# A helical minibinder against an HTH psq-type domain protein from Desulfocurvibacter africanus

Target sequence: MSGLKERQAQAVWGVAMPDWVQALAREVDAGRSQASLARALGYCAATISQVLANKYPGNLARMEIRVRAVIMSSRVDCPELGEITGLECLDQQRRPFSSASGRAVRLWRACQACERNLQNKEGGA

Starting binder, 63 residues: MSPRDRRLFDALFRVDLMLDEMEERLEDAERAGSPDARRLRREYRRVASTHERQMSAFLEARA

In silico complex, binder last:
Amino acid sequence: MSGLKERQAQAVWGVAMPDWVQALAREVDAGRSQASLARALGYCAATISQVLANKYPGNLARMEIRVRAVIMSSRVDCPELGEITGLECLDQQRRPFSSASGRAVRLWRACQACERNLQNKEGGA
Amino acid sequence: MSPRDRRLFDALFRVDLMLDEMEERLEDAERAGSPDARRLRREYRRVASTHERQMSAFLEARA
């Protein structure tokens, strides 16, 4: 059963509509407010509407990671932290280097080299 | 999408953006217990209901 937001997204994305965009649309159709979704994702509500309308000018790959982590309930196995949510992984990626302990250095180094780190995906070449 | 359909969708999309802003204000007011929350919810519902009808009609005409 397709809700209005999903149908709206399908009309503008067409065959190119990613599964994570569909998942986002389904959350809105299920009654979750776009303002609440935006806060959970770290964006504003207008960004949600822009993505669903295929008009978002920003980094869709970064948005995908956040939607998979927060909306699609994805979890990751961090080699240093164990099983964590995708959101916890994104937060760790943003932390600066710390030499407070050997553990802190190992964590930072592992995260900088990790295939899940957005800096490694965005800068690809 | 034809140029006419794109113009119609863009107009509806601007209402989506307006509803997003209204929803943020409404939810902030509800969290704060503001006396404005009831008024803001009425305004949101009015605009949202009209928009839902218009977007549905647009999508059906395009189907």
């Amino acid at each position: 059963m397709s809700g209005l937001k999903e149908r709206q997204a399908q009309a503008v994305w067409g065959v190119a509509m990613p599964d994570w965009v569909q998942a986002l649309a389904r959350e809105v159709d299920a009654g979750r407010s776009q303002a609440s979704l935006a806060r959970a994702l770290g964006y504003c509500a207008a960004t949600i509407s822009q993505v669903l309308a295929n008009k978002y000018p920003g980094n869709l790959a970064r948005m995908e990671i956040r939607v998979r982590a927060v909306i699609m309930s994805s979890r990751v196995d961090c080699p240093e932290l164990g099983e964590i949510t995708g959101l916890e992984c994104l937060d760790q990626q943003r932390r600066p280097f710390s030499s407070a302990s050997g553990r802190a250095v190992r964590l930072w180094r592992a995260c900088q080299a990790c295939e899940r780190n957005l800096q490694n995906k965005e800068g690809g070449a | 999408m034809s140029p006419r359909d794109r113009r119609l969708f863009d107009a509806l999309f601007r209402v989506d953006l307006m509803l997003d802003e209204m929803e943020e204000r409404l939810e902030d007011a509800e969290r704060a217990g503001s006396p404005d929350a009831r008024r803001l919810r009425r305004e949101y519902r009015r605009v949202a209901s009209t928009h839902e009808r218009q977007m549905s009609a647009f999508l059906e005409a395009r189907a």

The site on the target was mostly helical, taking in L4 to V12, S33 to R39 and C44 to K55. The binder's first helix ran across all three stretches, while its second lay against the target's L4, R7, Q8 and A11.

All structures and outcomes here were computed, so every statement about binding is a prediction from a modelled interface. Replacements were always in the binder, and each mutant was compared with the parent, the best design up to that point.

## The rim of the site and the patch around target A53

The first mutant combined L8E and R62V. Binder L8 had no steady target contact, while R62 hydrogen-bonded to the backbone of target A11. The mutant was predicted to bind more tightly and became the parent. Neither new residue held a contact, so the hydrogen bond appeared dispensable, but the contacts did not explain the gain.

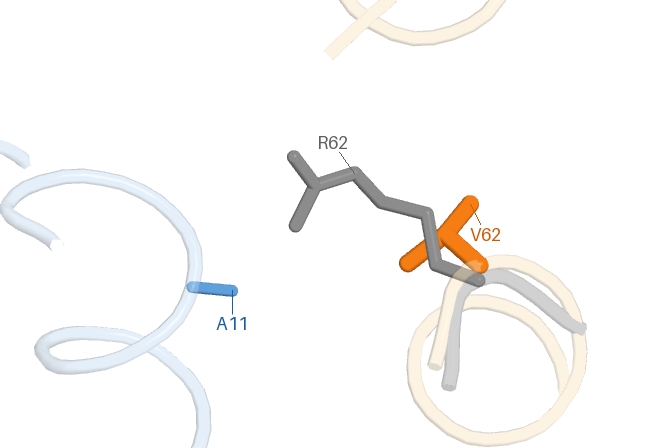
R62V near target A11, with the old side chain in gray, the new one in orange and target residues in blue. Each close-up shows one of several predicted models, with close polar atoms joined by dashes; the discussion ignores those that don't recur across predictions.

E24D and R31V came next. E24 had rested on target A45 and hydrogen-bonded to its backbone, and R31 had sat near the like charge of target R39. The modelled interaction got much weaker. D24 only grazed target A35 and R39, V31 made no steady contact, and binder E23 stopped packing on A35. Aspartate was probably too short to reach A45, a loss that may have outweighed any relief from repulsion.

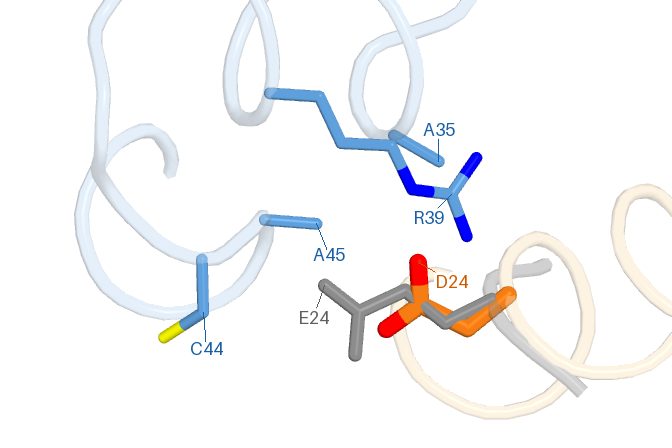
E24D with target A35, R39, C44 and A45.

F9M and S56V replaced a ring lying on target V12, A53 and K55 and a serine that skimmed target L4 and R7. The pair was computed to be favorable and was carried forward. M9 kept only V12, while V56 packed on L4. Giving that leucine a nonpolar partner plausibly helped, though the two effects were not separated.

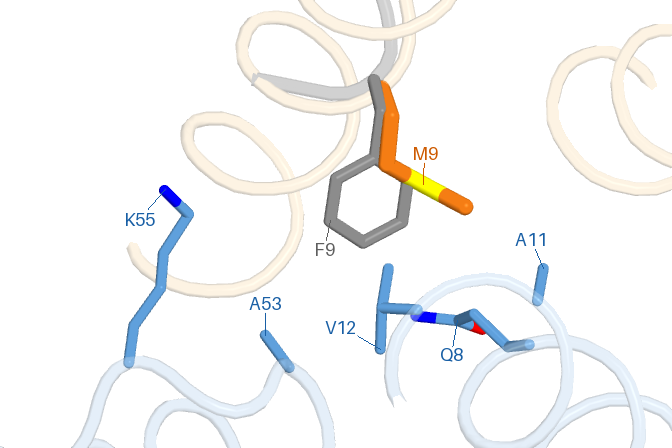
F9M with target Q8, A11, V12, A53 and K55.

F13H and L17Y altered the middle of the first helix, where F13 covered target S49, Q50, A53 and K55 and L17 touched target A46. This mutant was expected to be a much weaker binder. H13 retained only A53, and Y17 lay on S49 and Q50 instead of A46. The smaller, more polar histidine likely covered the patch poorly, and tyrosine may have been too bulky for leucine's place.

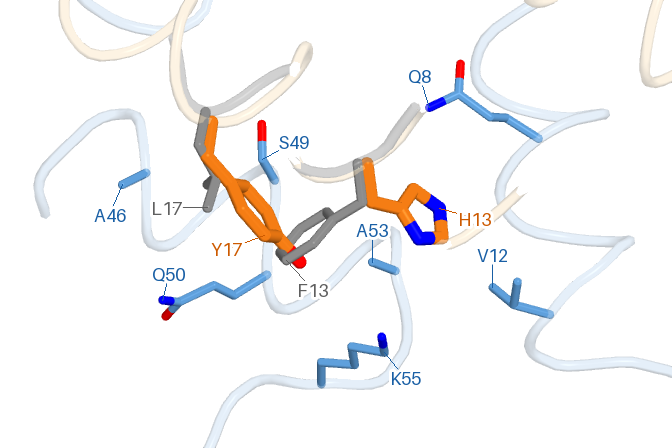
F13H and L17Y with target Q8, V12, A46, S49, Q50, A53 and K55.

## The polar stretch from target S33 to R39

E27 hydrogen-bonded to target S33 and formed a salt bridge with R39, while V56 rested on target L4. Replacing them with E27T and V56M was predicted to destabilize the complex greatly. M56 still packed on L4, but T27 merely brushed target A35. The likelier cause was threonine, which lacked both the reach and the charge of glutamate.

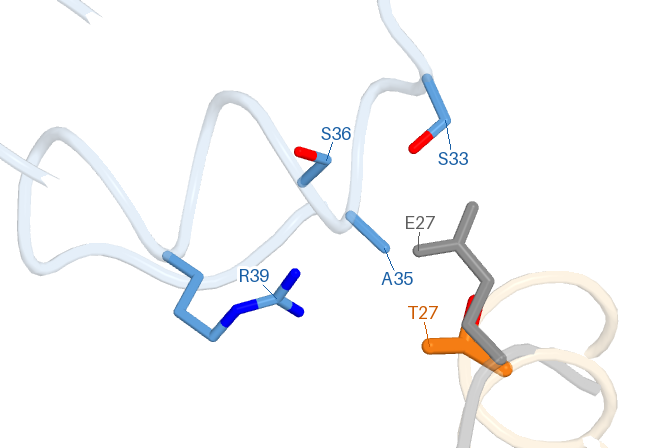
E27T with target S33, A35, S36 and R39.

E24R and E27D changed the glutamates that engaged target A45 and target S33 and R39, respectively. Predicted binding was far weaker. D27 kept the salt bridge without the S33 bond, and R24 found no steady partner. Binder D20 also lost its packing on target A46, and E23 its bond to the backbone of target A35, suggesting that these neighbouring acids helped seat one another.

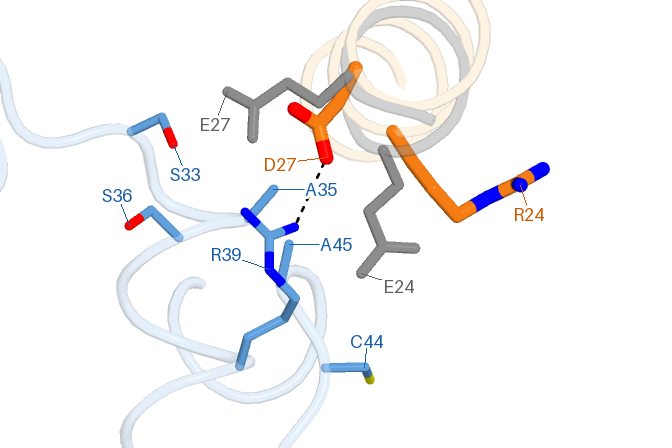
E24R and E27D with target S33, A35, S36, R39, C44 and A45.

Another mutant carried E23L and E60I. E23 had packed on target S33 and A35 and hydrogen-bonded to the backbone of Q34 and A35, whereas E60 scarcely met target R7. It was computed to be highly unfavorable, and the model could not place the binder reliably. Backbone amides at the start of a helix suit a carboxylate, and leucine cannot accept their hydrogen bonds, which made E23L the main suspect.

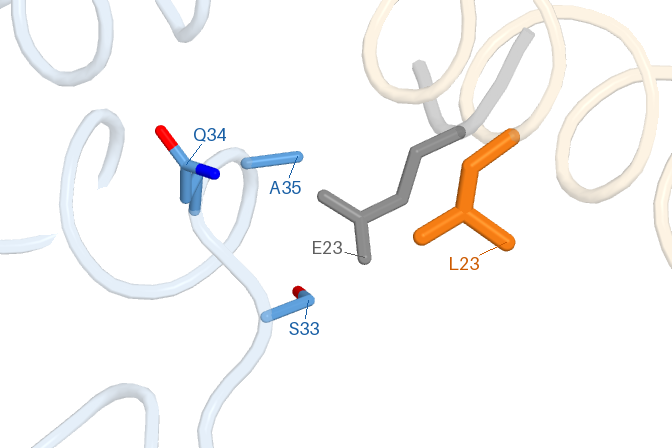
E23L with target S33, Q34 and A35.

D20Q was paired with V56I. D20 had hydrogen-bonded to target Q34 and S49 and lain against A45 and A46, with V56 on target L4. The mutant was predicted to bind much more weakly. I56 stayed on L4, and Q20 kept Q34 and A45 but lost S49 and A46. Binder D16 switched its hydrogen bond from target Q8 to S49. The longer glutamine probably fitted badly where a compact aspartate had bridged two helices.

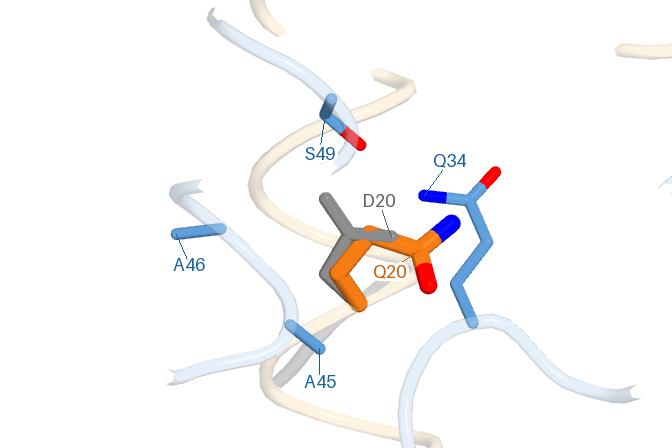
D20Q with target Q34, A45, A46 and S49.

## The target's N-terminal helix and its surroundings

D16N and E60D replaced an aspartate that paired with the charge of target K5 and hydrogen-bonded to Q8, and a glutamate just within reach of target R7. The modelled interaction weakened sharply. D60 gained a salt bridge with R7, but N16 made only glancing contact with target K5, Q8 and S49. Losing a firm link to K5 may have cost more than the new bridge returned.

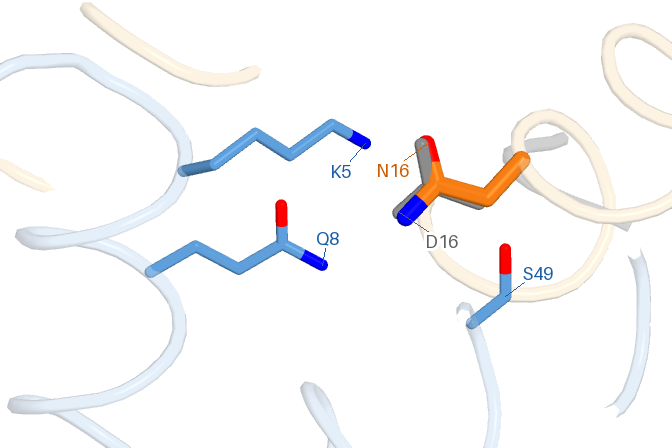
D16N with target K5, Q8 and S49.

In the M1L and F13L mutant, the outgoing methionine had rested on target A11 and the phenylalanine on target S49, Q50, A53 and K55. The expected result was a far weaker binder. L1 hardly reached A11, and L13 packed on target Q8 and A53 only. Together with the histidine mutant, this suggested that position 13 needed a broad ring as well as nonpolar character.

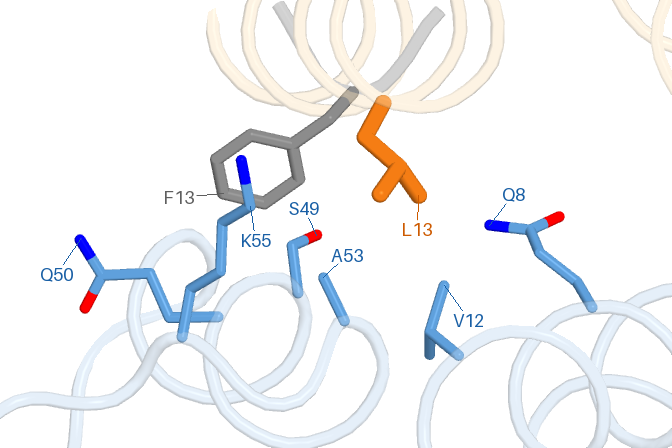
F13L with target Q8, V12, S49, Q50, A53 and K55.

M9F and D16Q followed, with M9 having touched target V12, and D16 target K5 and Q8. They were predicted to stabilize the complex, and this mutant became the parent. The restored F9 spread over target Q8, V12, A53 and K55, and Q16 hydrogen-bonded to K5. The wider packing may have supplied the gain. A charge at position 16 was evidently optional, perhaps because glutamine could reach K5 where asparagine had fallen short.

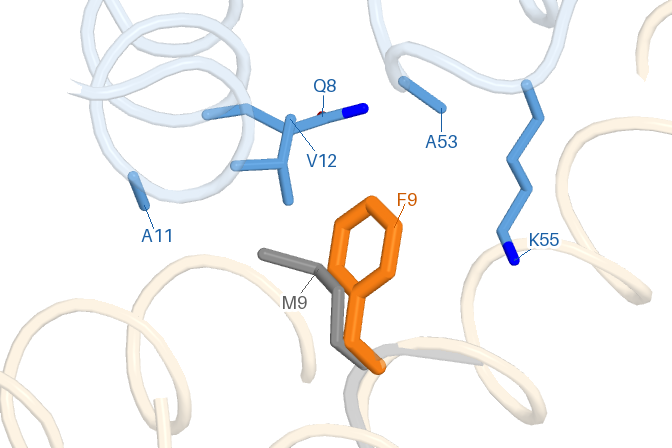
M9F with target Q8, A11, V12, A53 and K55.

E27K and L59S replaced the glutamate bonded to target S33 and R39 and a leucine packed on target R7 and Q8. The combination was computed to be strongly unfavorable. K27 only skimmed target S33, A35 and S36, and S59 barely reached Q8. Binder E24 picked up a salt bridge with R39, but F9 came off Q8 and R31 off R39. Charge reversal and lost nonpolar bulk probably both contributed.

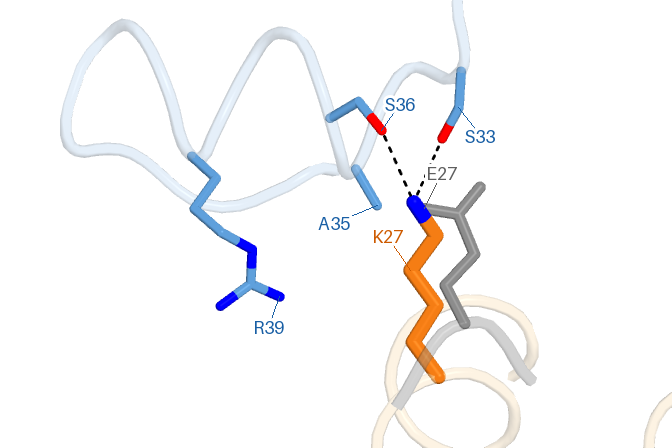
E27K with target S33, A35, S36 and R39.

R6N and V56L changed an arginine near the like charge of target K55 and the valine on target L4. Predicted binding was about the same, and the parent was kept. N6 had no steady contact, L56 packed on L4, and binder E60 gained a salt bridge with target R7. Unless the effects cancelled, the repulsion mattered little and leucine served as well as valine.

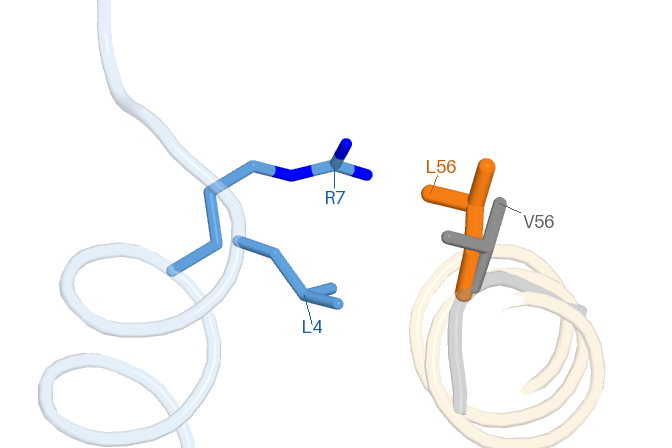
V56L with target L4 and R7.

## Target A45 and the flanking patches

E24I came with M55L. In the parent, E24 packed on target A35 and A45 and bonded to the A45 backbone, while M55 lay on target Q8. The modelled interaction got weaker. I24 only brushed the alanines, L55 packed on target L4 instead of Q8, and binder D20 and R31 lost their packing on target A46 and R39. Isoleucine's inability to make the backbone bond was a plausible cause.

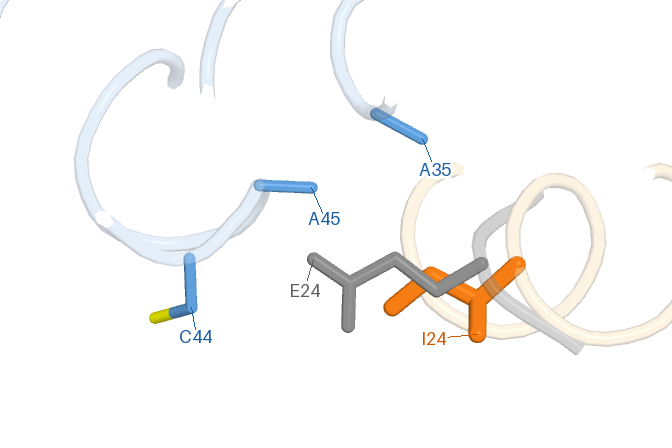
E24I with target A35, C44 and A45.

D20V and E24I together replaced the acids hydrogen-bonded to target Q34, S49 and the A45 backbone. This mutant was predicted to bind far more weakly. Both new residues packed on A45 without those bonds. Binder Q16 gained a hydrogen bond to target Q8, but E23 and R31 lost packing on target A35 and R39. The steeper drop than in the previous mutant pointed to D20V, although that comparison also differed at position 55.

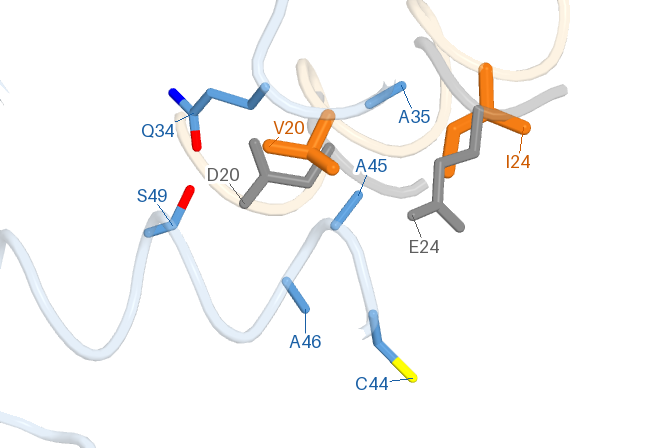
D20V and E24I with target Q34, A35, C44, A45, A46 and S49.

F9A and F13N exchanged the rings that jointly covered target Q8, V12, S49, Q50, A53 and K55. They were predicted to destabilize the complex severely, and no dependable binding arrangement emerged. The small side chains presumably left too little nonpolar surface to seat this end of the helix.

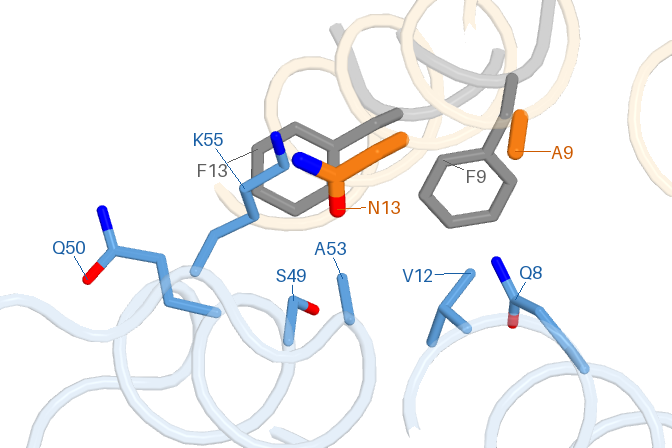
F9A and F13N with target Q8, V12, S49, Q50, A53 and K55.

E27K returned alongside R31I. Both old residues had contacted target R39, and E27 had also bonded to target S33. The mutant was expected to be a weaker binder. K27 hydrogen-bonded to target S36 and packed on R39, which I31 only grazed. Binder E24 formed a salt bridge with R39, and E23 added a bond to S33 and packing on target Q34. These substitutes apparently fell short of what E27 had provided.

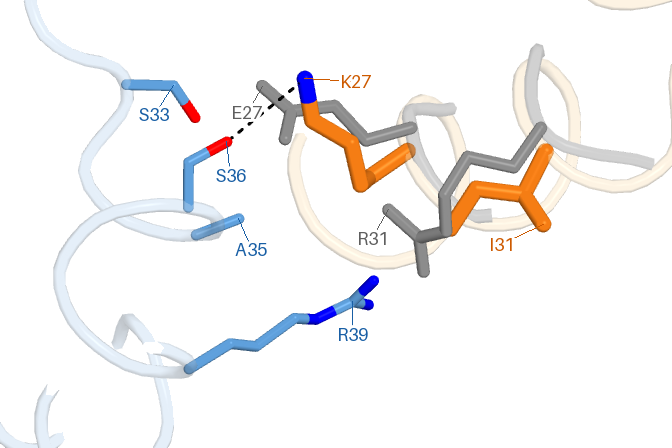
E27K and R31I with target S33, A35, S36 and R39.

Q16F and L59V replaced the glutamine bonded to target K5 and the leucine on target R7 and Q8. The pair was computed to be very unfavorable, and the binder's placement was too uncertain to assign contacts. Phenylalanine could not accept the lysine's hydrogen bond, and valine may have been too short, so either could have been responsible.

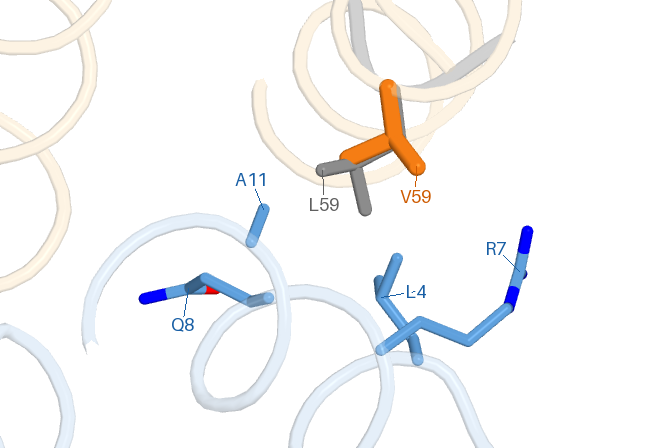
L59V, laid onto the parent's pose, with target L4, R7, Q8 and A11.

D10V and E27D changed the salt-bridge partners of target K55 and R39, with E27 also bonded to target S33. The mutant was predicted to bind more weakly. V10 hardly touched K55. D27 kept its bridge and packed on target A35, and binder E23 gained packing on target Q34, but the S33 bond was gone. That loss and the broken K55 bridge were both plausible causes.

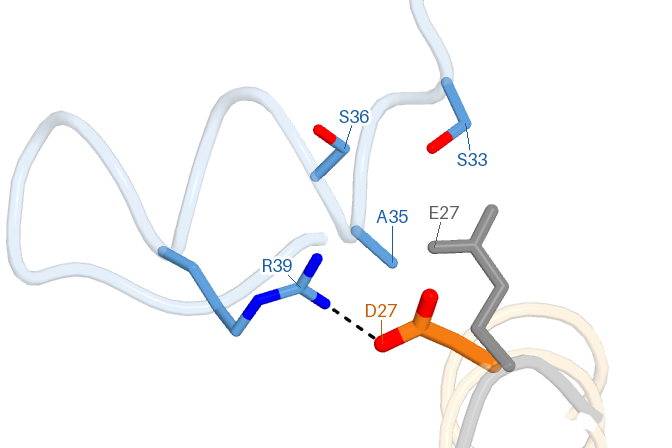
E27D with target S33, A35, S36 and R39.

## The whole interface

The best design came from the M9F and D16Q mutant and differed from the start by L8E, D16Q, S56V and R62V. It was predicted to bind far more tightly than the starting binder, with a confidently modelled interface.

Final sequence: MSPRDRREFDALFRVQLMLDEMEERLEDAERAGSPDARRLRREYRRVASTHERQMVAFLEAVA

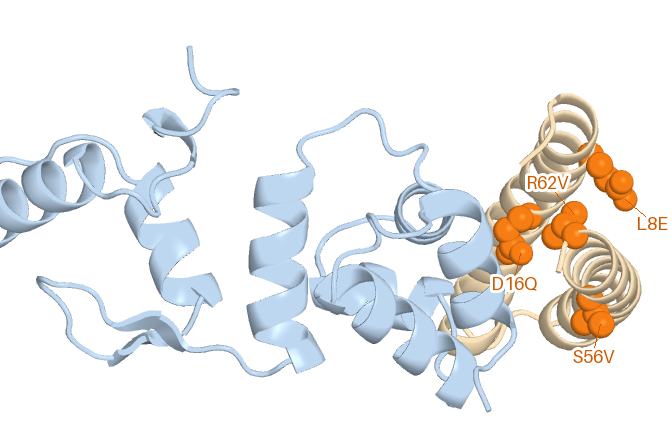
The final complex, with the target in pale blue, the binder in pale orange and side chains that differ from the start as orange spheres.

Replacements were made in pairs, so preferences at single positions remain inferences. The predictions favored an acidic row on the binder's first helix: D20 for target Q34 and S49, E23 for the backbone of Q34 and A35, E24 for the backbone of A45, and E27 for S33 and R39. Length seemed to matter along with charge, since mutants with aspartate at 24 or 27 also fell behind.

Beside that row, the predictions favored phenylalanine at binder position 13 and phenylalanine or methionine at 9, covering the target's V12 and A53 patch, with L17 on target A46. Binder D10 suited target K55, and glutamine or aspartate at 16 suited target K5. On the second helix, they favored valine or leucine at 56 against target L4, and leucine at 59 against target R7 and Q8.

On this computed evidence, the changes to avoid were nonpolar or basic residues in the acidic row, smaller side chains at binder positions 13 and 59, and the loss of a hydrogen-bonding partner for target K5. Removing the like charges near target R39 and K55 brought no predicted gain in the pairs tried.